A minibinder for a bacterial DUF3368 domain-containing protein

Target sequence: MHKVVANSTPLIILSNIDKIEILKKLYGTIYIPSGVFEEVNFTGNFKSYDFIKVANIKNKEAKQFSPVSLHKGEIEVMILAKEINADLCIIDDYLARKHAKNLGLTVTGTLGVLIKAKEKKILKEVKPLLDKMLEKNFYIDRKLYSEVLEICGEK

Starting binder, 65 residues: MSEEEYRRPYYLFMLRQFVKGYLKRKGKKTLTEADKEEIIAAFMKYYPSATREELEENMKKILSE

Computed backbone of the complex, before any changes:
Amino acid sequence: MHKVVANSTPLIILSNIDKIEILKKLYGTIYIPSGVFEEVNFTGNFKSYDFIKVANIKNKEAKQFSPVSLHKGEIEVMILAKEINADLCIIDDYLARKHAKNLGLTVTGTLGVLIKAKEKKILKEVKPLLDKMLEKNFYIDRKLYSEVLEICGEK
Amino acid sequence: MSEEEYRRPYYLFMLRQFVKGYLKRKGKKTLTEADKEEIIAAFMKYYPSATREELEENMKKILSE
Repeated sequence: MHKVVANSTPLIILSNIDKIEILKKLYGTIYIPSGVFEEVNFTGNFKSYDFIKVANIKNKEAKQFSPVSLHKGEIEVMILAKEINADLCIIDDYLARKHAKNLGLTVTGTLGVLIKAKEKKILKEVKPLLDKMLEKNFYIDRKLYSEVLEICGEK
Repeated sequence: MSEEEYRRPYYLFMLRQFVKGYLKRKGKKTLTEADKEEIIAAFMKYYPSATREELEENMKKILSE
């Protein structure tokens, strides 16, 4: 059983490419703090999923000790992850990933989720999904795009 | 790659999601100046490192699409 906490951006990206369900297949239940839930609701396209559970952080005072460039949802993700002893955090923001790693949290991003789904044979090809992300105007660095395809054996 | 080079397309993508969500919730196809202000204020609530200038520039890009 994995305890996985997710930030808003991976959920929105996976929803935009119609692949949110791979999170259920890979990890089972996904936990999100209320700040993430509020943010994704503002985007208007987030459906209720039985495998995504909202969990309120208990230590709201911890926010004052992690103010450096972190977004509201990202601060709550890290607090929640510590509170439930999460096995994984799904975070795309560069600074948020660095901070989470400094706190000793295990981190992946949306591209890491796709790579894992290919490895587990949940996805047959990752390249069409990367191309769909680009079509949806999500930026992927050219070297990173090539590295993901190489890892997945899809050059 | 610098943080700025990564952050710009990331914030543009996210602001686009806020605009689309707002339009859908309001049943609208276009934004007034008051609508743009509400969206920017909401975005800065979740992304406090974003500058108003940056978001106004991104908003212009989104609305010209």

The site on the target combined a hydrophobic patch (I12, I13, F138), exposed aromatic rings (F42, Y94, Y139) and acidic residues (E38, E39, E74, D92, D93). The binder laid its first helix across this surface, while its second helix and the following loop reached the target's E39, H71 and K72. All structures and outcomes here are a model's predictions, unverified by experiment. Each variant was made from the best binder so far, the baseline, and every replacement was in the binder.

The first variant combined Y10D and F13R. Y10 had hydrogen-bonded to the target's T9 and touched its D93, and F13 had rested on the hydrophobic patch. The bottom line was much poorer predicted binding. The model could not settle on a pose, but an acid beside acids and a charge on a nonpolar surface were both plausible liabilities.

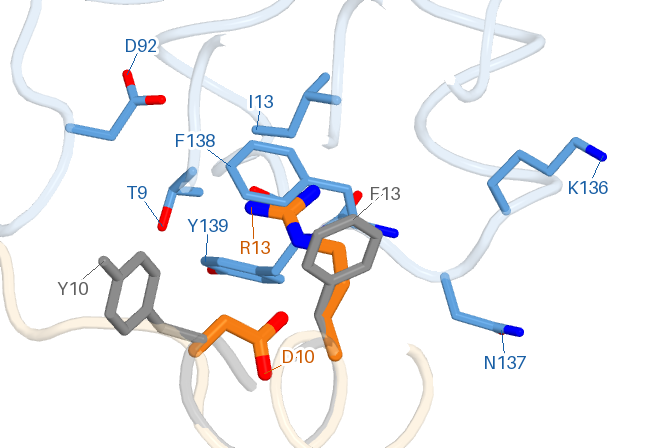
Y10D and F13R laid onto the earlier pose near the target's T9, I13, D92 and F138, with old side chains gray, new ones orange and target residues blue. Only one of the repeated predictions is pictured each time, with dashes for its possible hydrogen bonds; the text goes by what most predictions agree on, which may be fewer bonds.

Next came Y10E, R25L, Y46L and P48R. Besides Y10, this replaced R25, hydrogen-bonded to the backbone of the target's F42; Y46, lying against its E38 and E39; and P48, which grazed its L70 and H71. This variant was predicted to be a far weaker binder than the baseline. Its placement was uncertain, and although position 10 again held an acid, any of the replacements could have contributed.

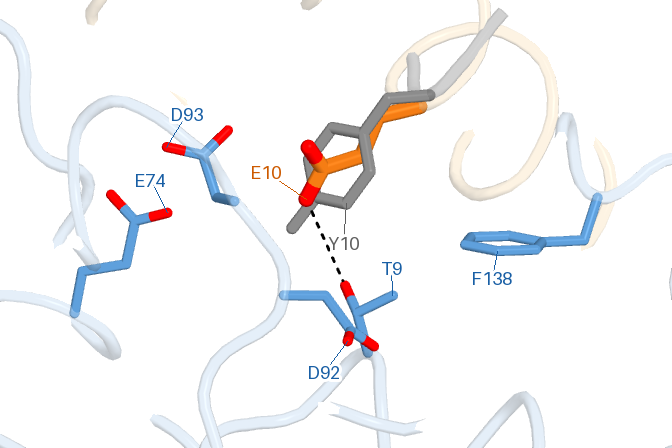
Y10E beside the target's T9, E74, D92 and D93.

K20N changed a first-helix residue with no lasting target contact. What it did, basically, was leave predicted binding as it was. N20 also stayed clear of the target, which probably explained the indifference, although the binder's Y46 picked up a contact with the target's H71. The baseline was kept.

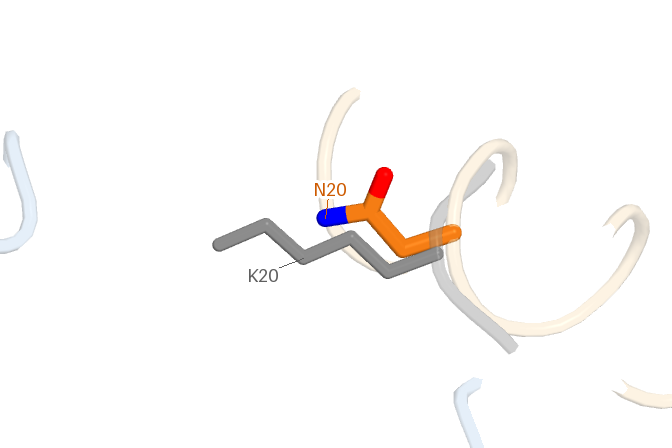
K20N, with no target residue close enough to draw.

F18R and R25E replaced residues that both touched the target's F42, with F18 also covering its E39 and T43. The target was predicted to associate much less readily with this variant than with the baseline. No reliable pose emerged. Losing either the ring at 18 or the hydrogen bond at 25 might have loosened the hold around F42.

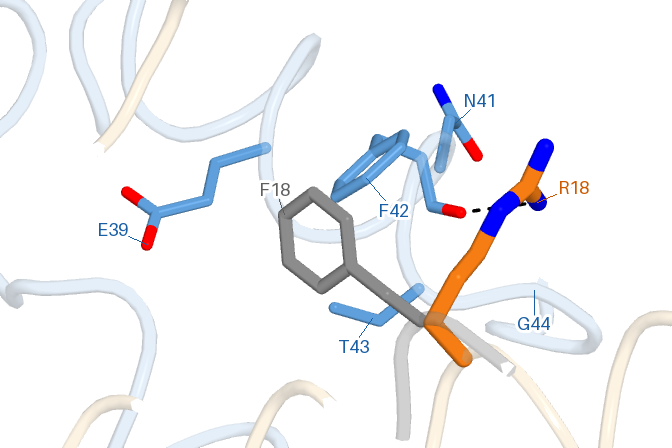
F18R among the target's E39, N41, F42 and T43.

F18L alone exchanged that same ring for a smaller hydrophobic side chain. Relative to the baseline, it made the predicted interaction weaker. The pose was again uncertain, but this single replacement suggested that hydrophobicity was not enough: the broad, flat face of phenylalanine probably mattered.

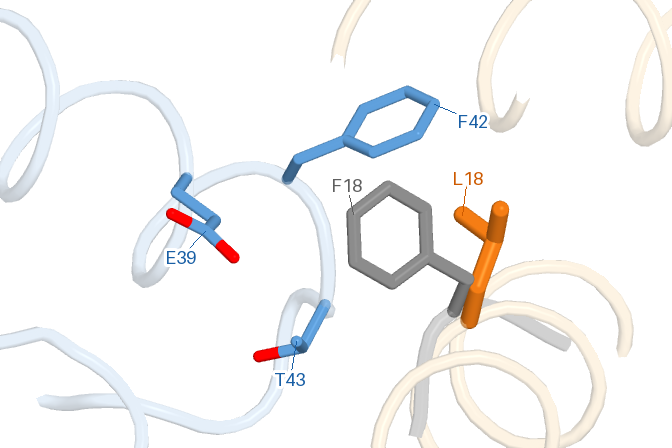
F18L facing the target's E39, F42 and T43.

Y6N was paired with F13V. Y6 had hydrogen-bonded to the backbone of the target's D92 and leaned on its D93 and Y94, while F13 covered the hydrophobic patch. This variant would presumably bind far more weakly than the baseline. It could not be placed with confidence. Valine offers less reach than phenylalanine and suits a helix poorly, but its effect was not separated from that of Y6N.

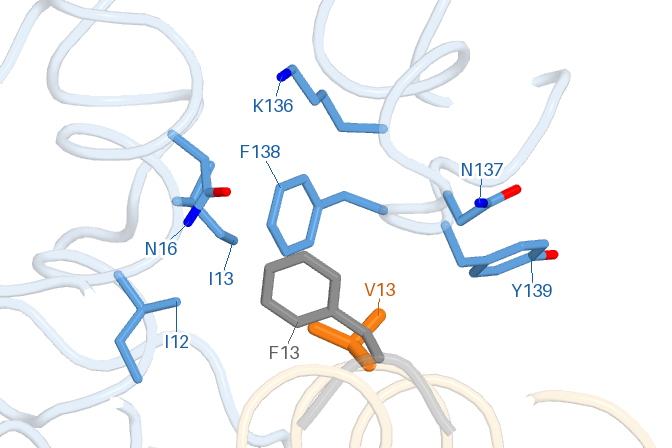
F13V near the target's I12, I13 and F138.

F13L and R16Y altered the residue on the hydrophobic patch and its neighbor a turn along, which had touched the target's N137. The net result was much poorer predicted binding, without a dependable pose. Leucine may have covered the patch less fully, or the tyrosine may have fitted badly beside it.

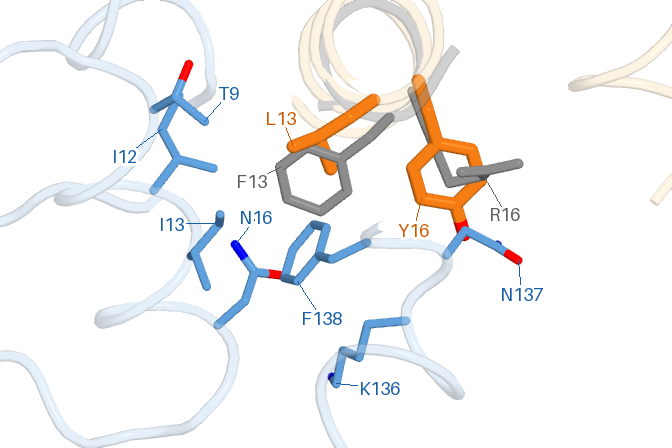
F13L and R16Y near the target's I12, I13, N137 and F138.

Q17L replaced a first-helix glutamine that had lain against the target's I12 and T43 and hydrogen-bonded to its N16. The variant was computed to be a much weaker binder than the baseline. No pose was trustworthy, but leucine is similar in size and has no hydrogen-bonding group, so the loss of the amide was the likely cause.

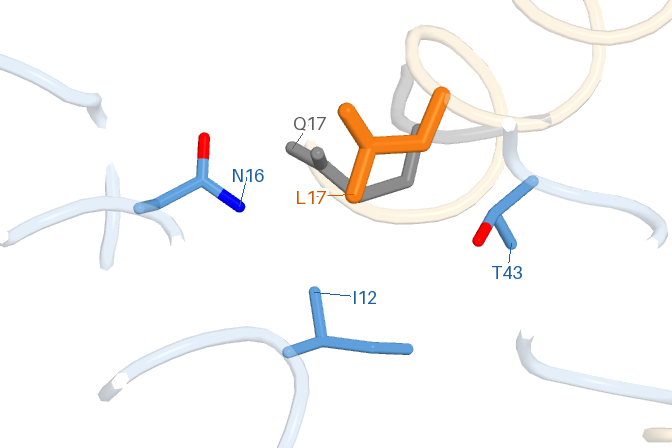
Q17L beside the target's I12, N16 and T43.

P9H changed a first-helix proline resting on the target's Y139. Its effect was to boost predicted binding, and it became the baseline. H9 touched the same tyrosine, so the contacts did not explain the gain. Histidine does offer a ring for stacking, and unlike proline it has a backbone NH available to the helix.

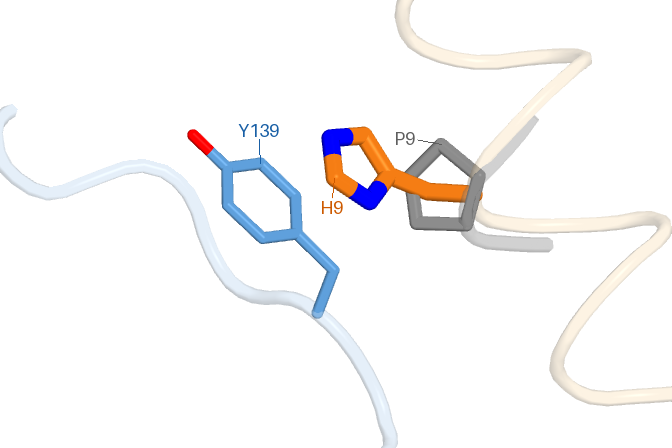
P9H next to the target's Y139.

Q17L was then combined with K45R. Q17 had been bonded to the target's N16, and K45, in the second helix, had sat near the like charge of the target's K72. The model had this variant associating far less readily than the baseline, with no convincing pose. Arginine kept the positive charge, and Q17L alone had already been enough for such a drop.

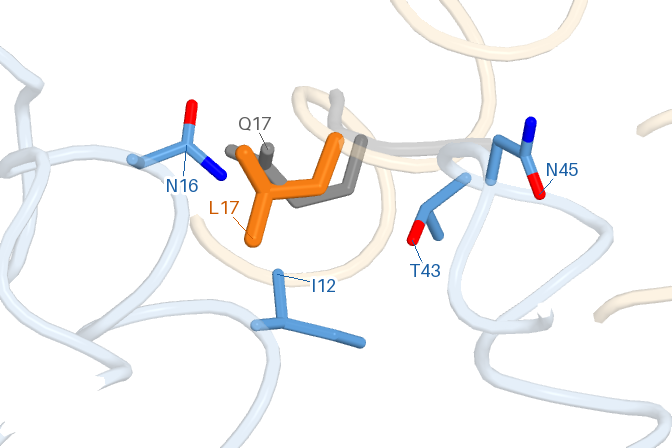
Q17L with the target's I12, N16, T43 and N45.

E3Y and Y47H acted at opposite ends of the interface. E3 had touched the target's Y94, while Y47, in the loop, had hydrogen-bonded to its E39 and lain against E39 and H71. Together they made the predicted interaction stronger, and both were carried forward. Y3 spread over the target's Y94 and L95, and H47 kept the hydrogen bond and the H71 contact. Trading an acid for a ring plausibly suited that nonpolar surface, though neither replacement could claim the credit alone.

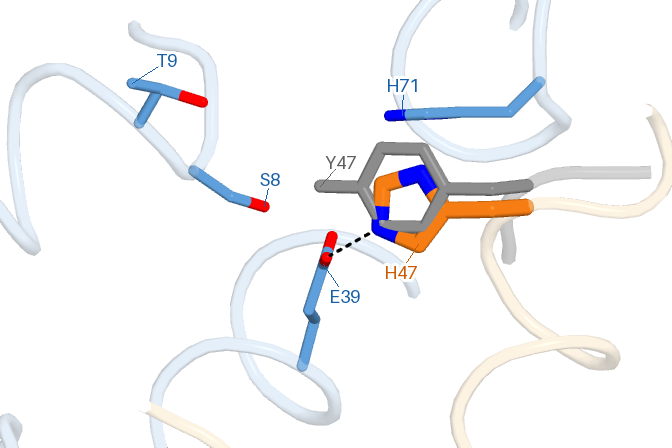
Y47H near the target's T9, E39 and H71.

The next variant carried H9N, L15F, K20N and the reversion H47Y. H9 had touched the target's Y139 and H47 its E39 and H71, while K20 only brushed its N16 and L15 made no regular contact. It was expected to bind more strongly than the baseline, and took its place. N9 still met Y139, F15 and N20 stayed off the target, and Y47 added packing to its hydrogen bond with E39. The binder's Y11 also formed a hydrogen bond with the target's H71. A snugger fit there may have helped, but the cause was not isolated.

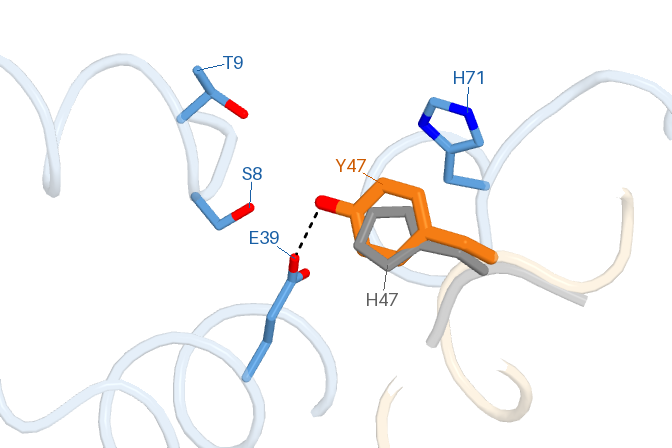
H47Y near the target's S8, E39 and H71.

Q17L was tried alone on this baseline, where Q17 still met the target's I12, N16 and T43. It came down to much poorer predicted binding. This time there was a pose to inspect: L17 kept the packing on I12 and T43 but lost the hydrogen bond to N16, and the binder's Y6, Y10 and Y11 lost contacts too. The amide probably helped hold the whole helix in position.

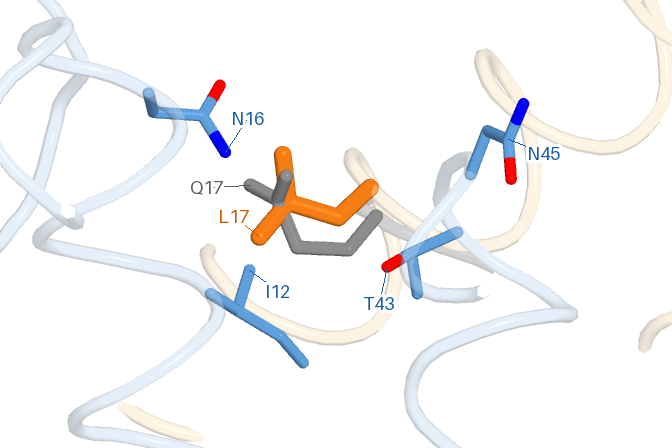
Q17L among the target's I12, N16 and T43.

Y10K came with Y22F. Y10 had hydrogen-bonded to the target's T9 and pressed on its D92 and D93, and Y22, further along the first helix, had touched its F42. The variant was predicted to be a stronger binder and became the baseline. K10 formed salt bridges with the target's E74 and D93, F22 stayed on F42, and the binder's Y3 gained a hydrogen bond to D93, although its Y11 left the target's H71. A positive charge among acids was the likeliest benefit, consistent with the earlier Y10D and Y10E variants, but Y22F may have contributed.

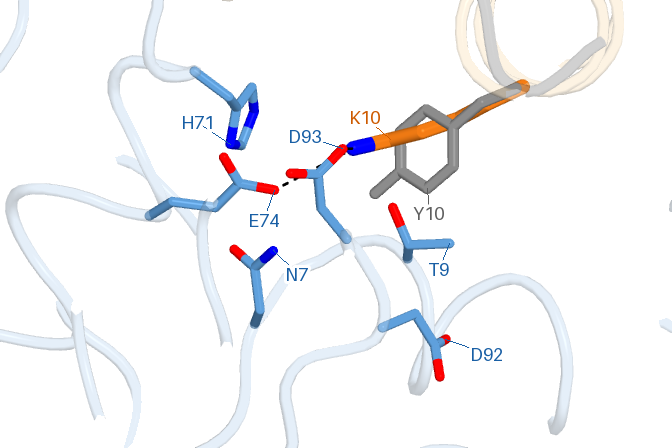
Y10K near the target's T9, E74, D92 and D93.

N9I, Y46Q, Y47H and S49L followed. N9 had touched the target's Y139, Y46 its E38, E39 and K72, and Y47 its E39 and H71, while S49 had hydrogen-bonded to the backbone of its S69. Taken together, they greatly reduced predicted binding. Positions 46, 47 and 49 all came away from the target, and I9 landed on the target's F42, suggesting that the binder had shifted substantially. H47 had been accommodated before, so it was unlikely to be the sole cause.

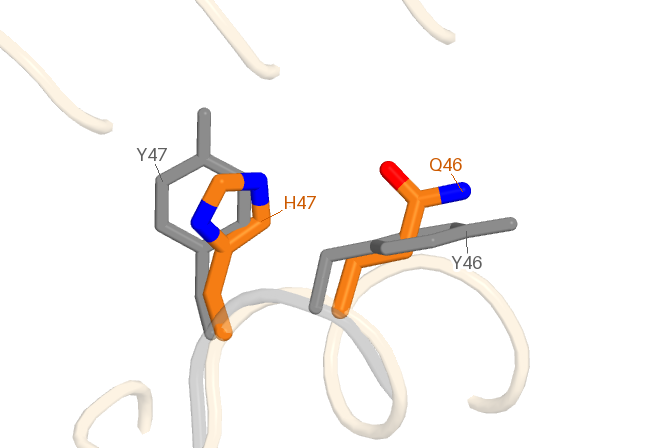
Y46Q and Y47H, with the old binder laid onto the new pose and no target residue close enough to draw.

M14F was combined with the reversion F22Y. M14 had nestled against the target's T9 and I12, and F22 against its F42. The target was expected to associate far less readily with this variant. F14 kept the old contacts and reached the target's F138, and Y22 stayed on F42, but the binder's Y3 and Y6 lost their hydrogen bonds. Since earlier baselines had carried Y22, the bulky ring at 14 was the likelier suspect, perhaps nudging the helix aside.

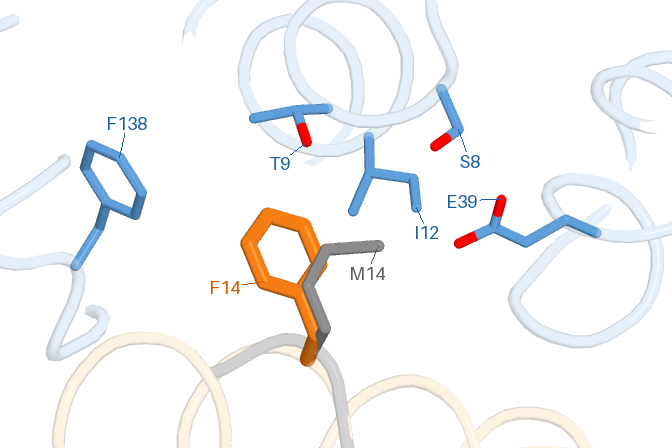
M14F among the target's T9, I12, E39 and F138.

Q17L and P48Y replaced the partner of the target's N16 and a loop proline that skimmed its L70 and K72. The pair made the modelled interaction much weaker. Y48 lay against K72, but L17 retained only the target's T43, and the binder's F13 slipped off the target's I12. Given the history of Q17L, little could be concluded about P48Y.

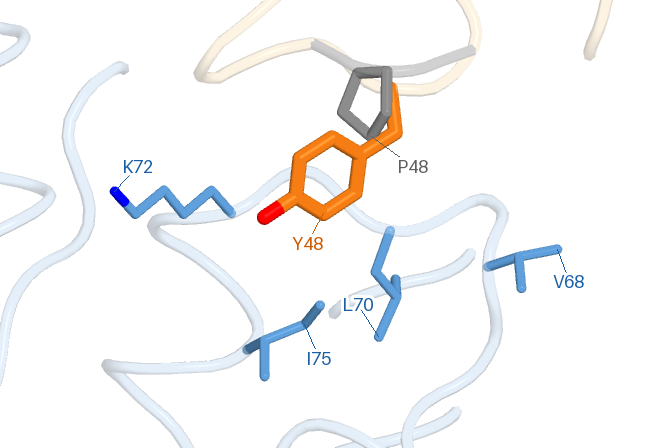
P48Y near the target's V68, L70 and K72.

Another variant brought together Y3D, N9A, M14K and Y47H. On the target, Y3 had engaged D93, Y94 and L95; N9 had touched Y139; M14 had met T9 and I12; and Y47 had held E39 and H71. Its binding would presumably be weaker than the baseline's. K14 gained hydrogen bonds to the target's S8 and T9 and a salt bridge with E39, to which H47 stayed bonded. However, D3 lost touch with the target, A9 hardly reached Y139, and the binder's K10 lost the target's E74. The new polar contacts apparently could not repay those losses.

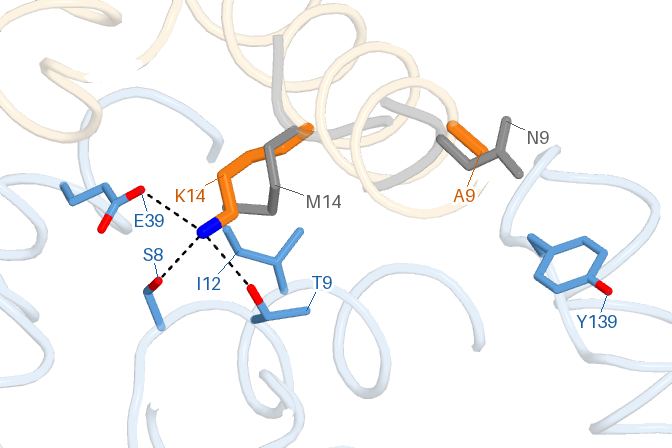
M14K and N9A with the target's S8, T9, E39 and Y139.

Y6H replaced the tyrosine that had hydrogen-bonded to the backbone of the target's D92 and touched its D93. On balance, predicted binding was essentially unaffected, and the baseline stayed. H6 made no lasting contact, and the binder's Y3 lost its hold on D93, while its K10 settled against that residue. The contacts did not explain this tolerance, which suggested that Y6 was less important than it looked.

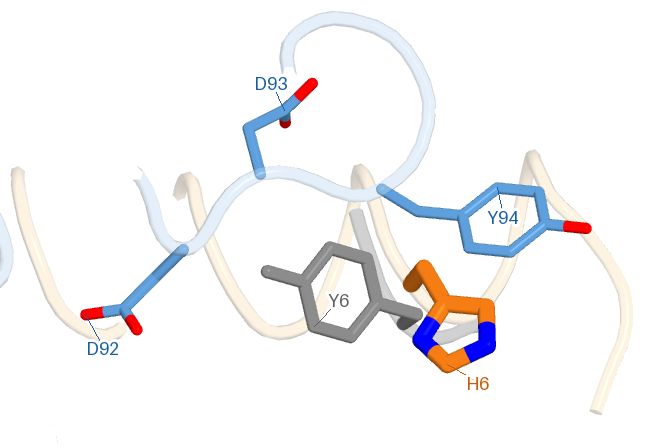
Y6H near the target's D92, D93 and Y94.

The best design overall was therefore the one reached with Y10K and Y22F. It differed from the start by E3Y, P9N, Y10K, L15F, K20N and Y22F, had a confidently modelled interface, and was predicted to bind far better.

Final binder: MSYEEYRRNKYLFMFRQFVNGFLKRKGKKTLTEADKEEIIAAFMKYYPSATREELEENMKKILSE

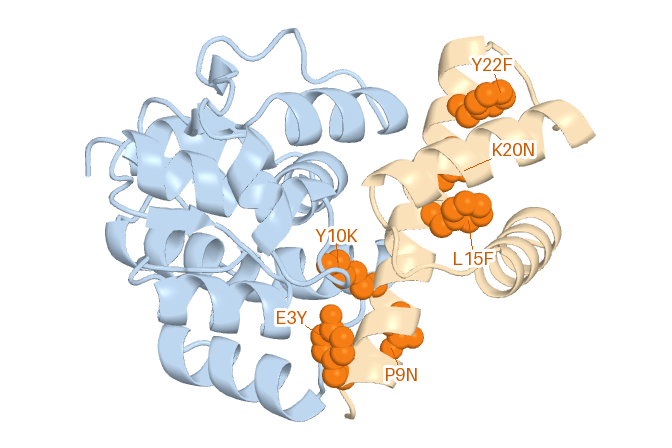
The final complex, with the target pale blue, the binder pale orange and side chains that differ from the start shown as orange spheres.

The predictions favored a first helix that matched each part of the target's surface in turn. The clearest evidence, from single replacements, supported glutamine at binder position 17, bonded to the target's N16, and phenylalanine at 18, against its E39, F42 and T43. Leucine was a poor substitute at either. Histidine also beat proline at 9, beside the target's Y139, though the final design held asparagine there.

Evidence from combined replacements pointed to lysine at binder position 10 for the target's E74 and D93, tyrosine at 3 for its Y94 and L95, phenylalanine at 13 for the hydrophobic patch, and flexible methionine at 14 against its T9 and I12. The best design also gathered F22 and R25 around the target's F42 and set Y46 and Y47 against its E39. Binder positions 6 and 20 tolerated the single replacements tried. The predictions argued, more tentatively, against acids at 3 or 10, a smaller or charged residue at 13, a bulky ring at 14, and replacing several contacts around 46 to 49 at once.